Designing a minibinder against dihydrofolate reductase

The target is dihydrofolate reductase from Allobaculum.

Target sequence: MIRLDAIAAVGRNGEIGWKGDMPWKRGLKQDLKFFRKVTMKRPVIMGCNTWKSLPGLLPGRLHLVLTSHEINREGVLTFSTVEDCLKWLDAYKKQNVHVPESIALDHGTVFEQPDAFVIGGASIYRAFLPYCSRLILTEIDADFEADTYFPDFDRNQYSRQVLDEQEDGSYHTRHVVWMRTTDPAGEE

Starting binder sequence: MTLEELKEILDKLEELSDELIDYADELEENDDDYDEDKRKEFKKMFEAIFMAFMHVEYLLYEAENND

A model of the two together, with the target as the first chain:
Amino acid sequence: MIRLDAIAAVGRNGEIGWKGDMPWKRGLKQDLKFFRKVTMKRPVIMGCNTWKSLPGLLPGRLHLVLTSHEINREGVLTFSTVEDCLKWLDAYKKQNVHVPESIALDHGTVFEQPDAFVIGGASIYRAFLPYCSRLILTEIDADFEADTYFPDFDRNQYSRQVLDEQEDGSYHTRHVVWMRTTDPAGEE
Amino acid sequence: MTLEELKEILDKLEELSDELIDYADELEENDDDYDEDKRKEFKKMFEAIFMAFMHVEYLLYEAENND
């Protein structure tokens, strides 16, 4: 079974976007460091809009883009459906068994890597949510103006573990793992 | 490039990132005409630094996991 994590930074009310940018703009330097560390050498799954917003290819990460458009770049694969992406990941996992699975965090807690990360946007989070075993959320203790939100999920179907807490710029933040405690989508 | 040199570059990138955040915050507070063009330029600079971090950290990872 492919282990997927959704990874996102969210405001207090699930805010993830405002007028094509993050509501906190440039402000979460430590969260960007966390993102770079935990995603190292794992495929990243995204929608077309997120792909277009990347400042460049993320080195060491295979880019899996949900789109009907052709993208002819080394290190980039495109899929028209969630199902095709998942089938490809299953075959990919069978061929690639030698990647480190655990990352030591600064405070001594160990983060166990998934097979791939879902990195957005909102429609892609929503489409992959039934297949994610974990939601890796950076919870920001602030309200923001937003037009885009992380998909609603039934918190009673998850256990919550705080990995760390920090002051990141002007914000108090926590890196949190929401782990699914029930079977997603009725699959074994 | 040596492992020690890569670590030094990361330290310098951290310092530069802190300075740019301070500059951007100061301009927003003190410039009545802080505008779209300035915001776009700072976004580009932060994106360039983010990518520099990505590449240096990748090289460091490769050096530490060398065969």
């Amino acid at each position: 079974m492919i282990r997927l994590d959704a990874i996102a930074a969210v405001g207090r009310n699930g805010e993830i976007g405002w007028k094509g940018d993050m509501p906190w703009k440039r402000g979460l330097k430590q969260d960007l460091k966390f993102f770079r560390k935990v995603t190292m050498k794992r495929p990243v799954i995204m929608g077309c809009n997120t792909w277009k917003s990347l400042p460049g290819l993320l080195p060491g990460r295979l880019h899996l883009v949900l789109t009907s458009h052709e993208i002819n770049r080394e290190g980039v694969l495109t899929f028209s459906t969630v199902e095709d992406c998942l089938k490809w990941l299953d075959a990919y996992k069978k061929q690639n068994v030698h990647v480190p699975e655990s990352i030591a965090l600064d405070h001594g807690t160990v983060f166990e890597q998934p097979d791939a990360f879902v990195i957005g946007g909102a429609s892609i989070y929503r489409a992959f949510l039934p297949y994610c075993s974990r939601l890796i959320l950076t919870e920001i203790d602030a309200d923001f103006e937003a037009d885009t939100y992380f998909p609603d999920f039934d918190r009673n179907q998850y256990s919550r573990q705080v990995l760390d807490e920090q002051e990141d710029g002007s914000y108090h933040t926590r890196h949190v793992v929401w782990m699914r405690t029930t079977d997603p989508a009725g699959e074994e | 490039m040596t492992l020690e040199e890569l670590k030094e570059i990361l330290d310098k990138l951290e310092e530069l990132s802190d300075e740019l955040i301070d500059y951007a915050d100061e301009l927003e507070e003190n410039d009545d005409d802080y505008d779209e063009d300035k915001r776009k330029e700072f976004k580009k600079m932060f994106e360039a630094i983010f990518m520099a971090f990505m590449h240096v950290e990748y090289l460091l990872y490769e050096a530490e996991n060398n065969d």

All structures and binding outcomes here are predictions from modeled interfaces, not measurements.

1. The binder mutation M51Q gave a large predicted loss. Met51, in the binder's second helix, had packed against Pro55 and Gly56 in a target loop, and the variant could not be placed on the target with confidence. A polar amide probably suited this patch less well than a nonpolar side chain. The starting design was kept.

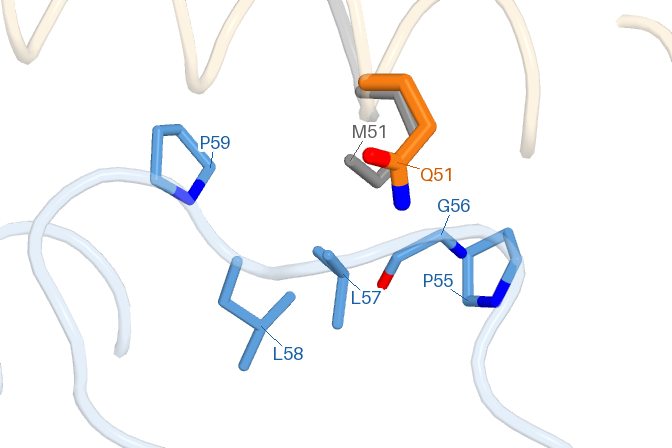
M51Q near target Pro55 and Gly56, overlaid on the earlier design's pose, with the old side chain gray, the new one orange and target residues blue. The close-ups each come from a single predicted structure, whose polar contacts are dashed; the discussion ignores those that don't recur across predictions.

2. With K43Q, predicted affinity fell sharply, and the mutation was discarded. Lys43, in the second helix, had only grazed the target's Gly20 and Asp21, and the variant had no reliable pose. Its charge may have attracted Asp21, but so faint a contact does not explain the size of the loss.

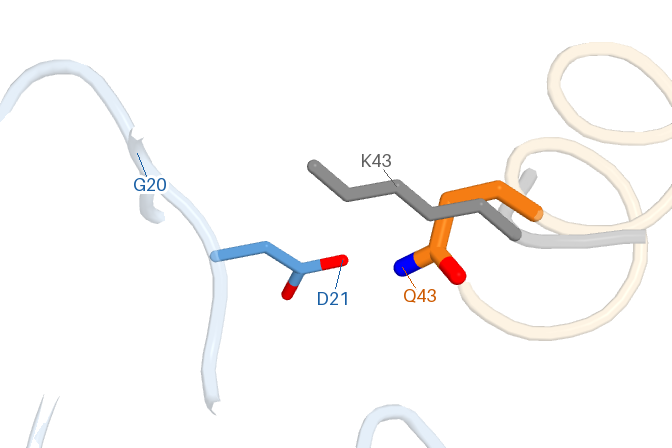
K43Q beside target Gly20 and Asp21.

3. Together, E14Q, E57D and Y58F were predicted to destabilize the complex greatly. Binder Glu14 and Glu57 had formed salt bridges with target Lys29 and Arg36, respectively, while Tyr58 had rested on the target's Met40, Pro59 and Gly60. The trial removed a charge, shortened an acid and deleted a hydroxyl. The resulting pose was uncertain, no single change could be blamed, and none was kept.

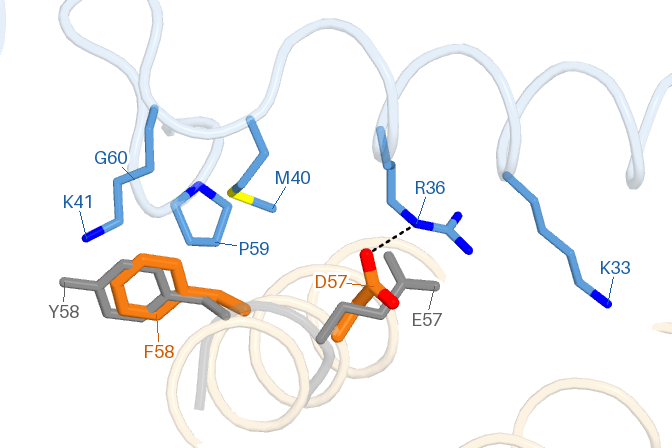
Y58F and E57D near target Arg36, Met40, Pro59 and Gly60.

4. The combination Y34F, F46I and F53G sent computed binding far down and was dropped. Tyr34, in a binder loop, had made no lasting target contact, but Phe46 and Phe53 had lain against target Arg26 and Arg36. No dependable pose emerged. Aromatic rings pack well along arginine, so losing both may have mattered, and glycine may also have weakened the helix.

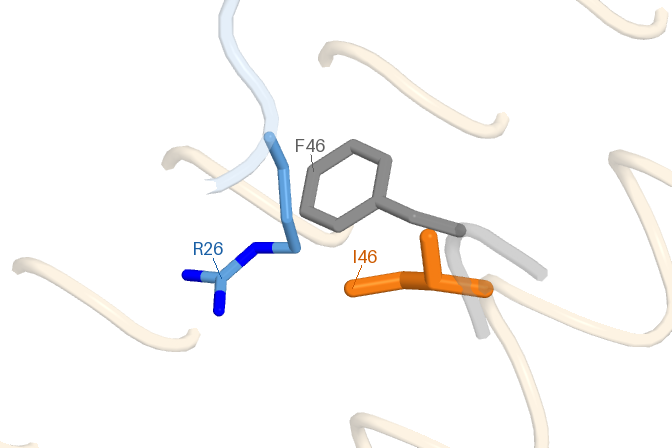
F46I beside target Arg26.

5. Y61F lowered predicted affinity and was not retained. Binder Tyr61 had packed against target Met40 and Lys41, whereas the variant's placement was uncertain. Since only the hydroxyl was removed, that group seemed useful, although the contacts did not show why.

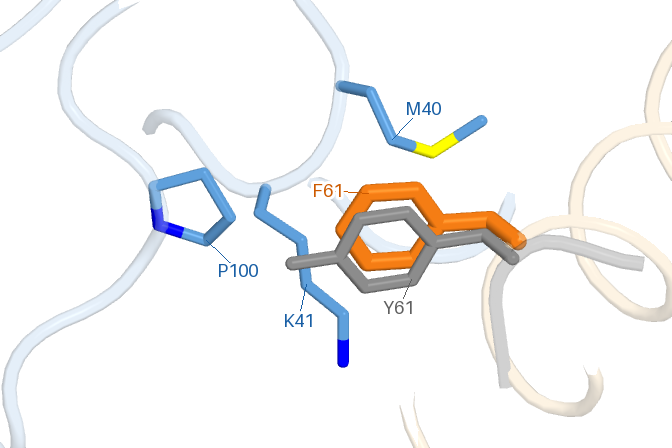
Y61F near target Met40, Lys41 and Pro100.

6. E14D produced a large predicted gain and became the best design so far. Asp14, in the first helix, kept the salt bridge with target Lys29 and added a backbone hydrogen bond to that residue. Elsewhere, binder Lys43 formed a salt bridge with target Asp21, and binder Phe50 reached target Phe35. The shorter acid may have let the whole binder seat more closely.

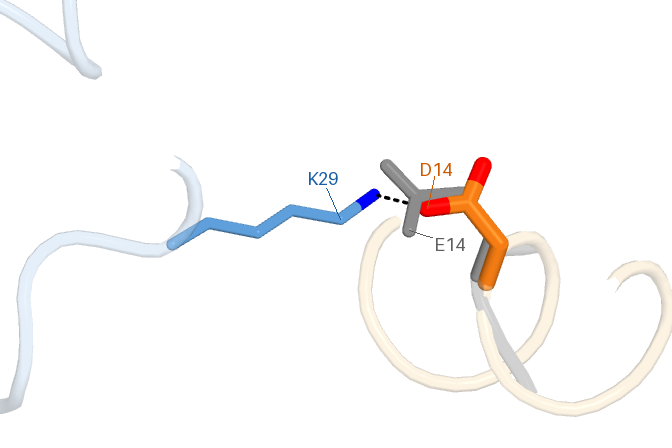
E14D beside target Lys29.

7. Predicted affinity was much lower with D14Q, F46E and F53W, so the E14D design stood. These mutations neutralized the partner of target Lys29, replaced the ring on target Arg26 with an acid, and enlarged the ring on target Arg36. With no trustworthy pose, their effects could not be separated.

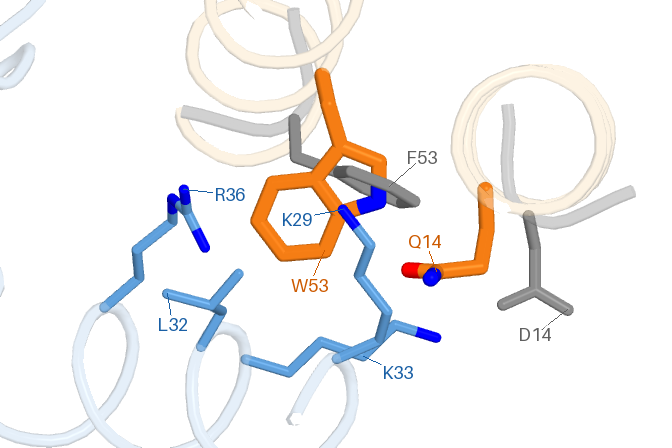
F53W and D14Q near target Lys29, Leu32, Lys33 and Arg36.

8. E62I was predicted to destabilize the complex and was set aside. Glu62, late in the second helix, had formed a salt bridge with target Lys41, while isoleucine made no persistent contact. Binder Ala24 gained packing against target Arg26, but this apparently did not make up for the lost charge pair.

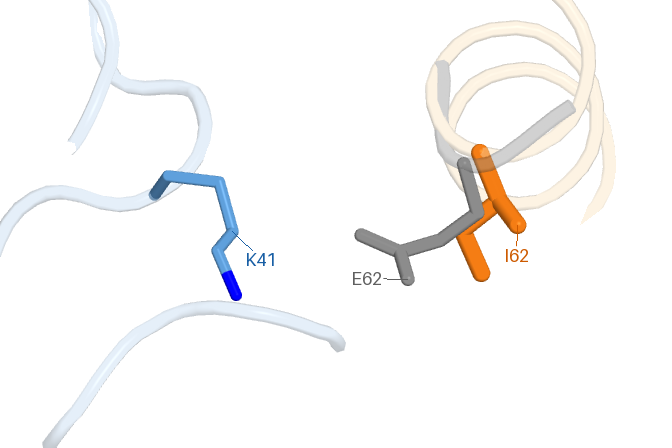
E62I beside target Lys41.

9. Computed binding went up with M54A, which was carried forward with E14D. Binder Met54 had touched target Arg36, Leu58, Pro59 and Arg61, whereas alanine touched only Pro59. However, binder Phe50 exchanged its contact with target Phe35 for one with Leu58, and binder Ala24 packed against target Arg26. A small side chain here may have let neighboring residues fit better.

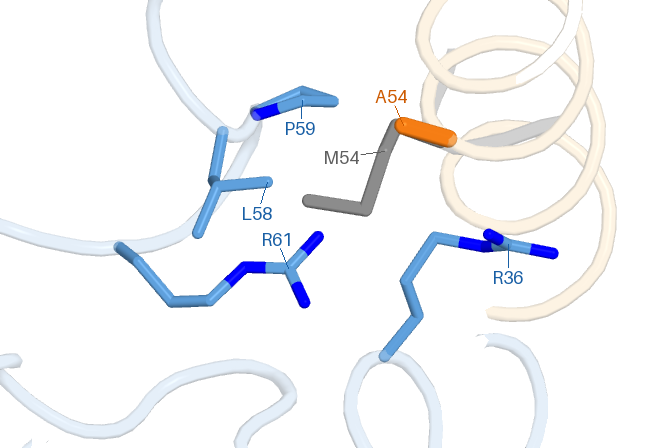
M54A among target Arg36, Leu58, Pro59 and Arg61.

10. F46Y brought a predicted loss and was rejected. The ring still lay against target Arg26, and binder Ser17 gained a hydrogen bond to target Lys29. However, binder Ala24 lost its contact with Arg26, and the salt bridge from binder Lys43 to target Asp21 disappeared. Accommodating the hydroxyl may have shifted this part of the interface.

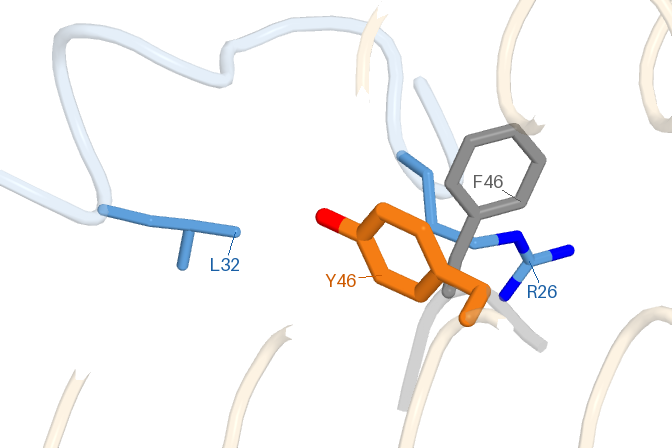
F46Y near target Arg26 and Leu32.

11. When F46E, Y58D and E62R were combined, predicted affinity decreased steeply, and none was kept. Acids replaced the rings that had packed on target Arg26 and on the patch around target Met40 and Pro59, and the partner of target Lys41 became positive. Lost packing and charge repulsion were both plausible causes, but the pose was too uncertain to tell.

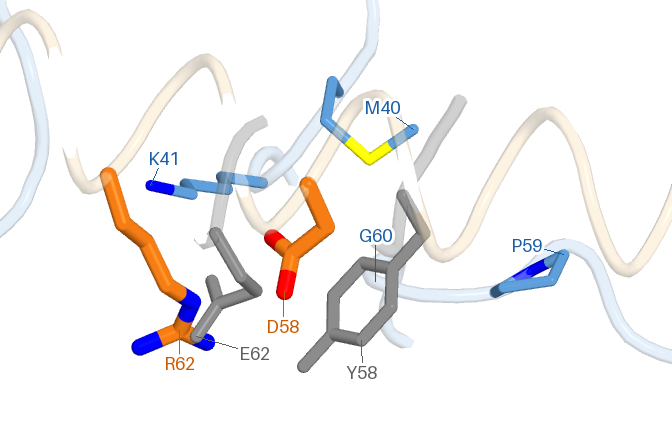
Y58D and E62R near target Met40, Lys41, Pro59 and Gly60.

12. The mutations E47R, F50M and H55K gave a large predicted loss and were abandoned. Binder Arg47 traded the glutamate's packing on target Pro55 for a salt bridge with Asp21, while Lys55, like the histidine, touched target Pro59. Binder Phe50 had contacted target Leu32, Arg36, Pro55 and Leu58, but methionine lay against Lys29, Leu32 and Lys33. Despite some new contacts elsewhere, binder Phe46, Phe53 and Glu62 lost their partners Arg26, Arg36 and Lys41. This broad rearrangement probably caused the loss, but could not be traced to one mutation.

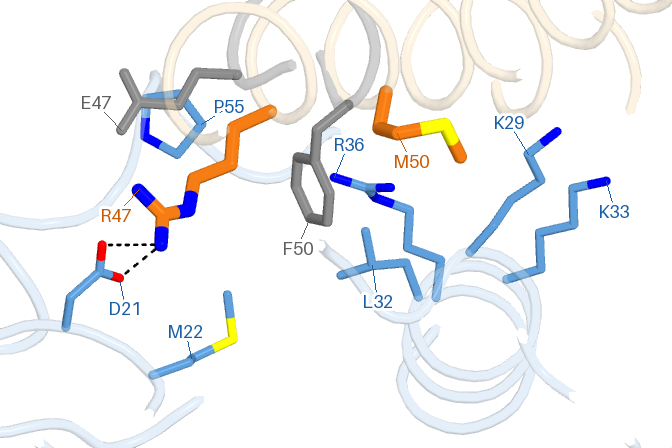
F50M and E47R near target Asp21, Lys29, Leu32, Arg36 and Pro55.

13. Predicted affinity decreased with A54E, so alanine stayed. Beyond the existing contact with target Pro59, the glutamate packed on Arg36 and Leu58 and formed salt bridges with Arg36 and Arg61. Binder Phe50, however, lost its contact with Arg36. As with methionine, a longer side chain here seemed to interfere with neighboring packing, and partly burying a charge may have added to the cost.

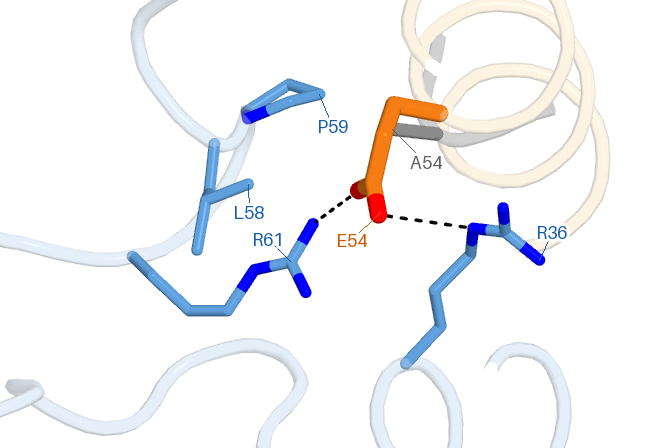
A54E among target Arg36, Leu58, Pro59 and Arg61.

14. Under M51N, computed binding went down, and methionine was retained. The asparagine still packed on target Pro55 and formed a hydrogen bond to its backbone, but no longer touched Gly56. Taken with trial 1, this suggested that the loop favored nonpolar coverage over an amide.

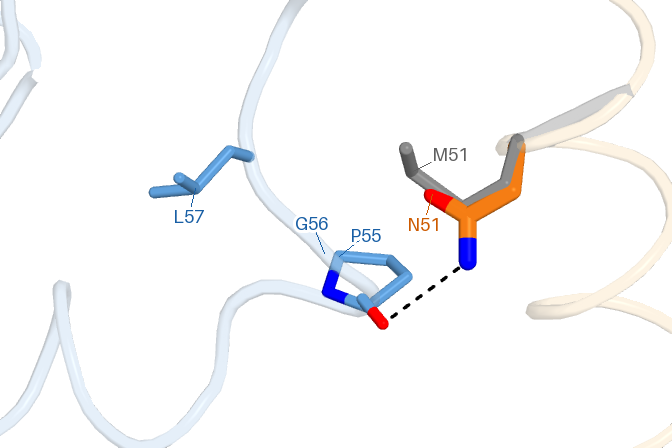
M51N near target Pro55, Gly56 and Leu57.

15. E57D, now tried alone, gave a predicted loss and was not adopted. Aspartate preserved the salt bridge with target Arg36 but lacked the glutamate's packing against it. The extra methylene probably supplied useful contact, so shortening an acid had opposite effects at binder positions 14 and 57.

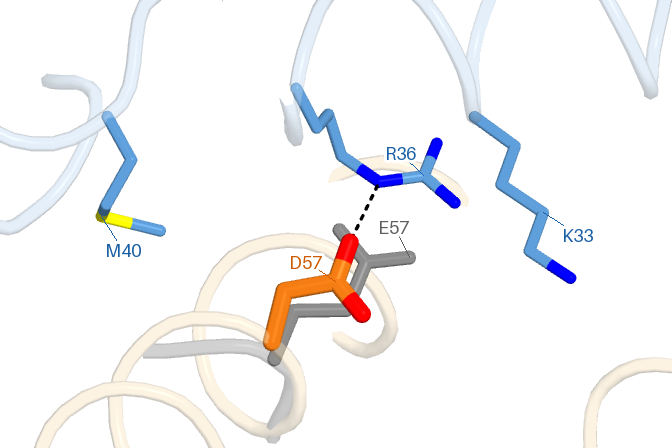
E57D near target Lys33, Arg36 and Met40.

16. Y58M left predicted affinity essentially unchanged, and the best design so far kept its tyrosine. Methionine covered the same target residues, Met40, Pro59 and Gly60, and also reached Lys41. This patch appeared to accept a large hydrophobic side chain with or without a ring.

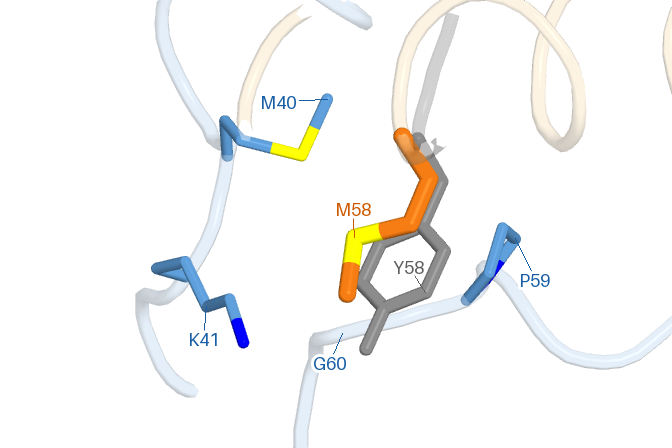
Y58M near target Met40, Lys41, Pro59 and Gly60.

17. R39E, E47G and H55Y together were predicted to stabilize the complex, and all three were carried forward. Binder Arg39 had sat close to the like-charged target Lys25, and glutamate formed a salt bridge there instead. Binder Gly47 and Tyr55 only brushed target Pro55 and Pro59, where their predecessors had packed, and binder Lys43 went from a salt bridge with target Asp21 to packing against it. Turning repulsion into attraction was a plausible contributor, but no mutation was tested separately.

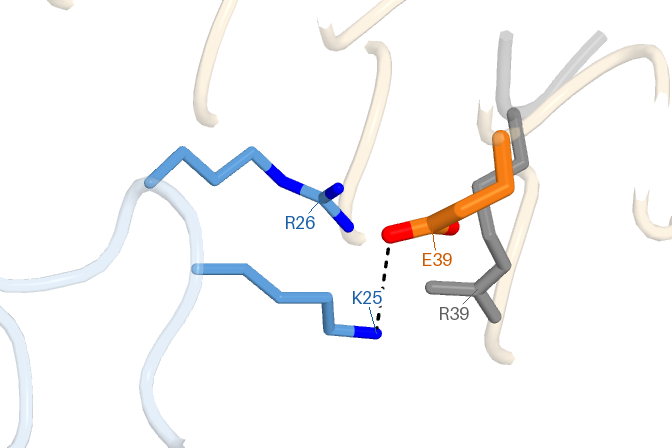
R39E near target Lys25 and Arg26.

18. With L3I, computed binding stayed about level, and the mutation was not kept. Neither side chain at this position, early in the binder's first helix, made a sustained target contact, which fit the lack of effect.

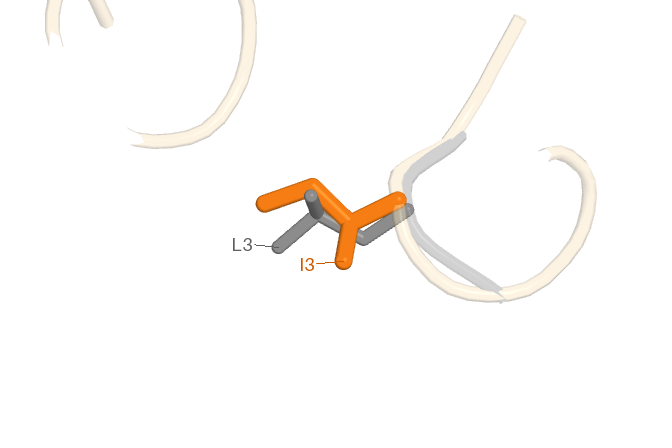
L3I, with no target residue close enough to be drawn.

The best design overall came from trial 17 and carried E14D, R39E, E47G, M54A and H55Y. Its interface was modeled with confidence, and its predicted affinity was much higher than that of the starting design.

Final binder sequence: MTLEELKEILDKLDELSDELIDYADELEENDDDYDEDKEKEFKKMFGAIFMAFAYVEYLLYEAENND

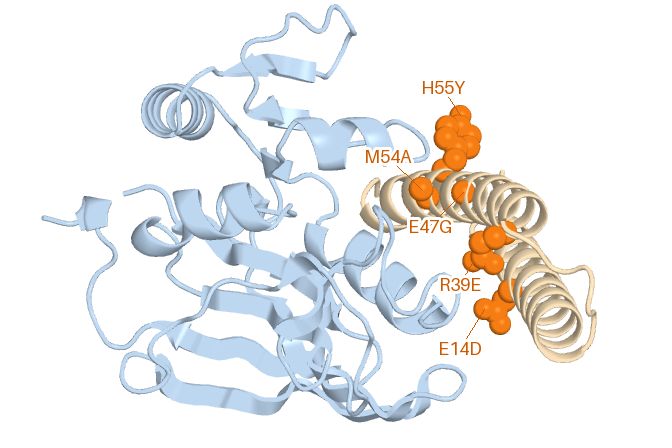
The final complex, with the target pale blue, the binder pale orange and side chains that differ from the start shown as orange spheres.

Against this target, the predictions favored acids facing its lysines and arginines. Binder Asp14 and Asp18 paired with target Lys29, and Asp14 also reached Lys33. Binder Asp25 and Glu28 paired with Arg26, Glu28 and Glu39 with Lys25, Glu57 with Arg36, and Glu62 with Lys41. Length mattered, with aspartate preferred at position 14 and glutamate at 57.

The predictions also favored hydrophobic packing along the second helix. Binder Phe46 and Phe53 lay on target Arg26 and Arg36, Phe50 on Leu32, Arg36, Pro55 and Leu58, and Met51 on Pro55 and Gly56. Around target Met40 and Lys41, tyrosine or methionine served at binder position 58, and tyrosine was preferred at 61. Position 54, facing target Pro59, did best with the small alanine.

The models argued against long side chains at binder position 54, amides at 51, glutamine in place of Lys43, adding a hydroxyl at 46 or removing one at 61, and giving up the acid at 62. New salt bridges or hydrogen bonds did not ensure a predicted gain when existing packing was lost.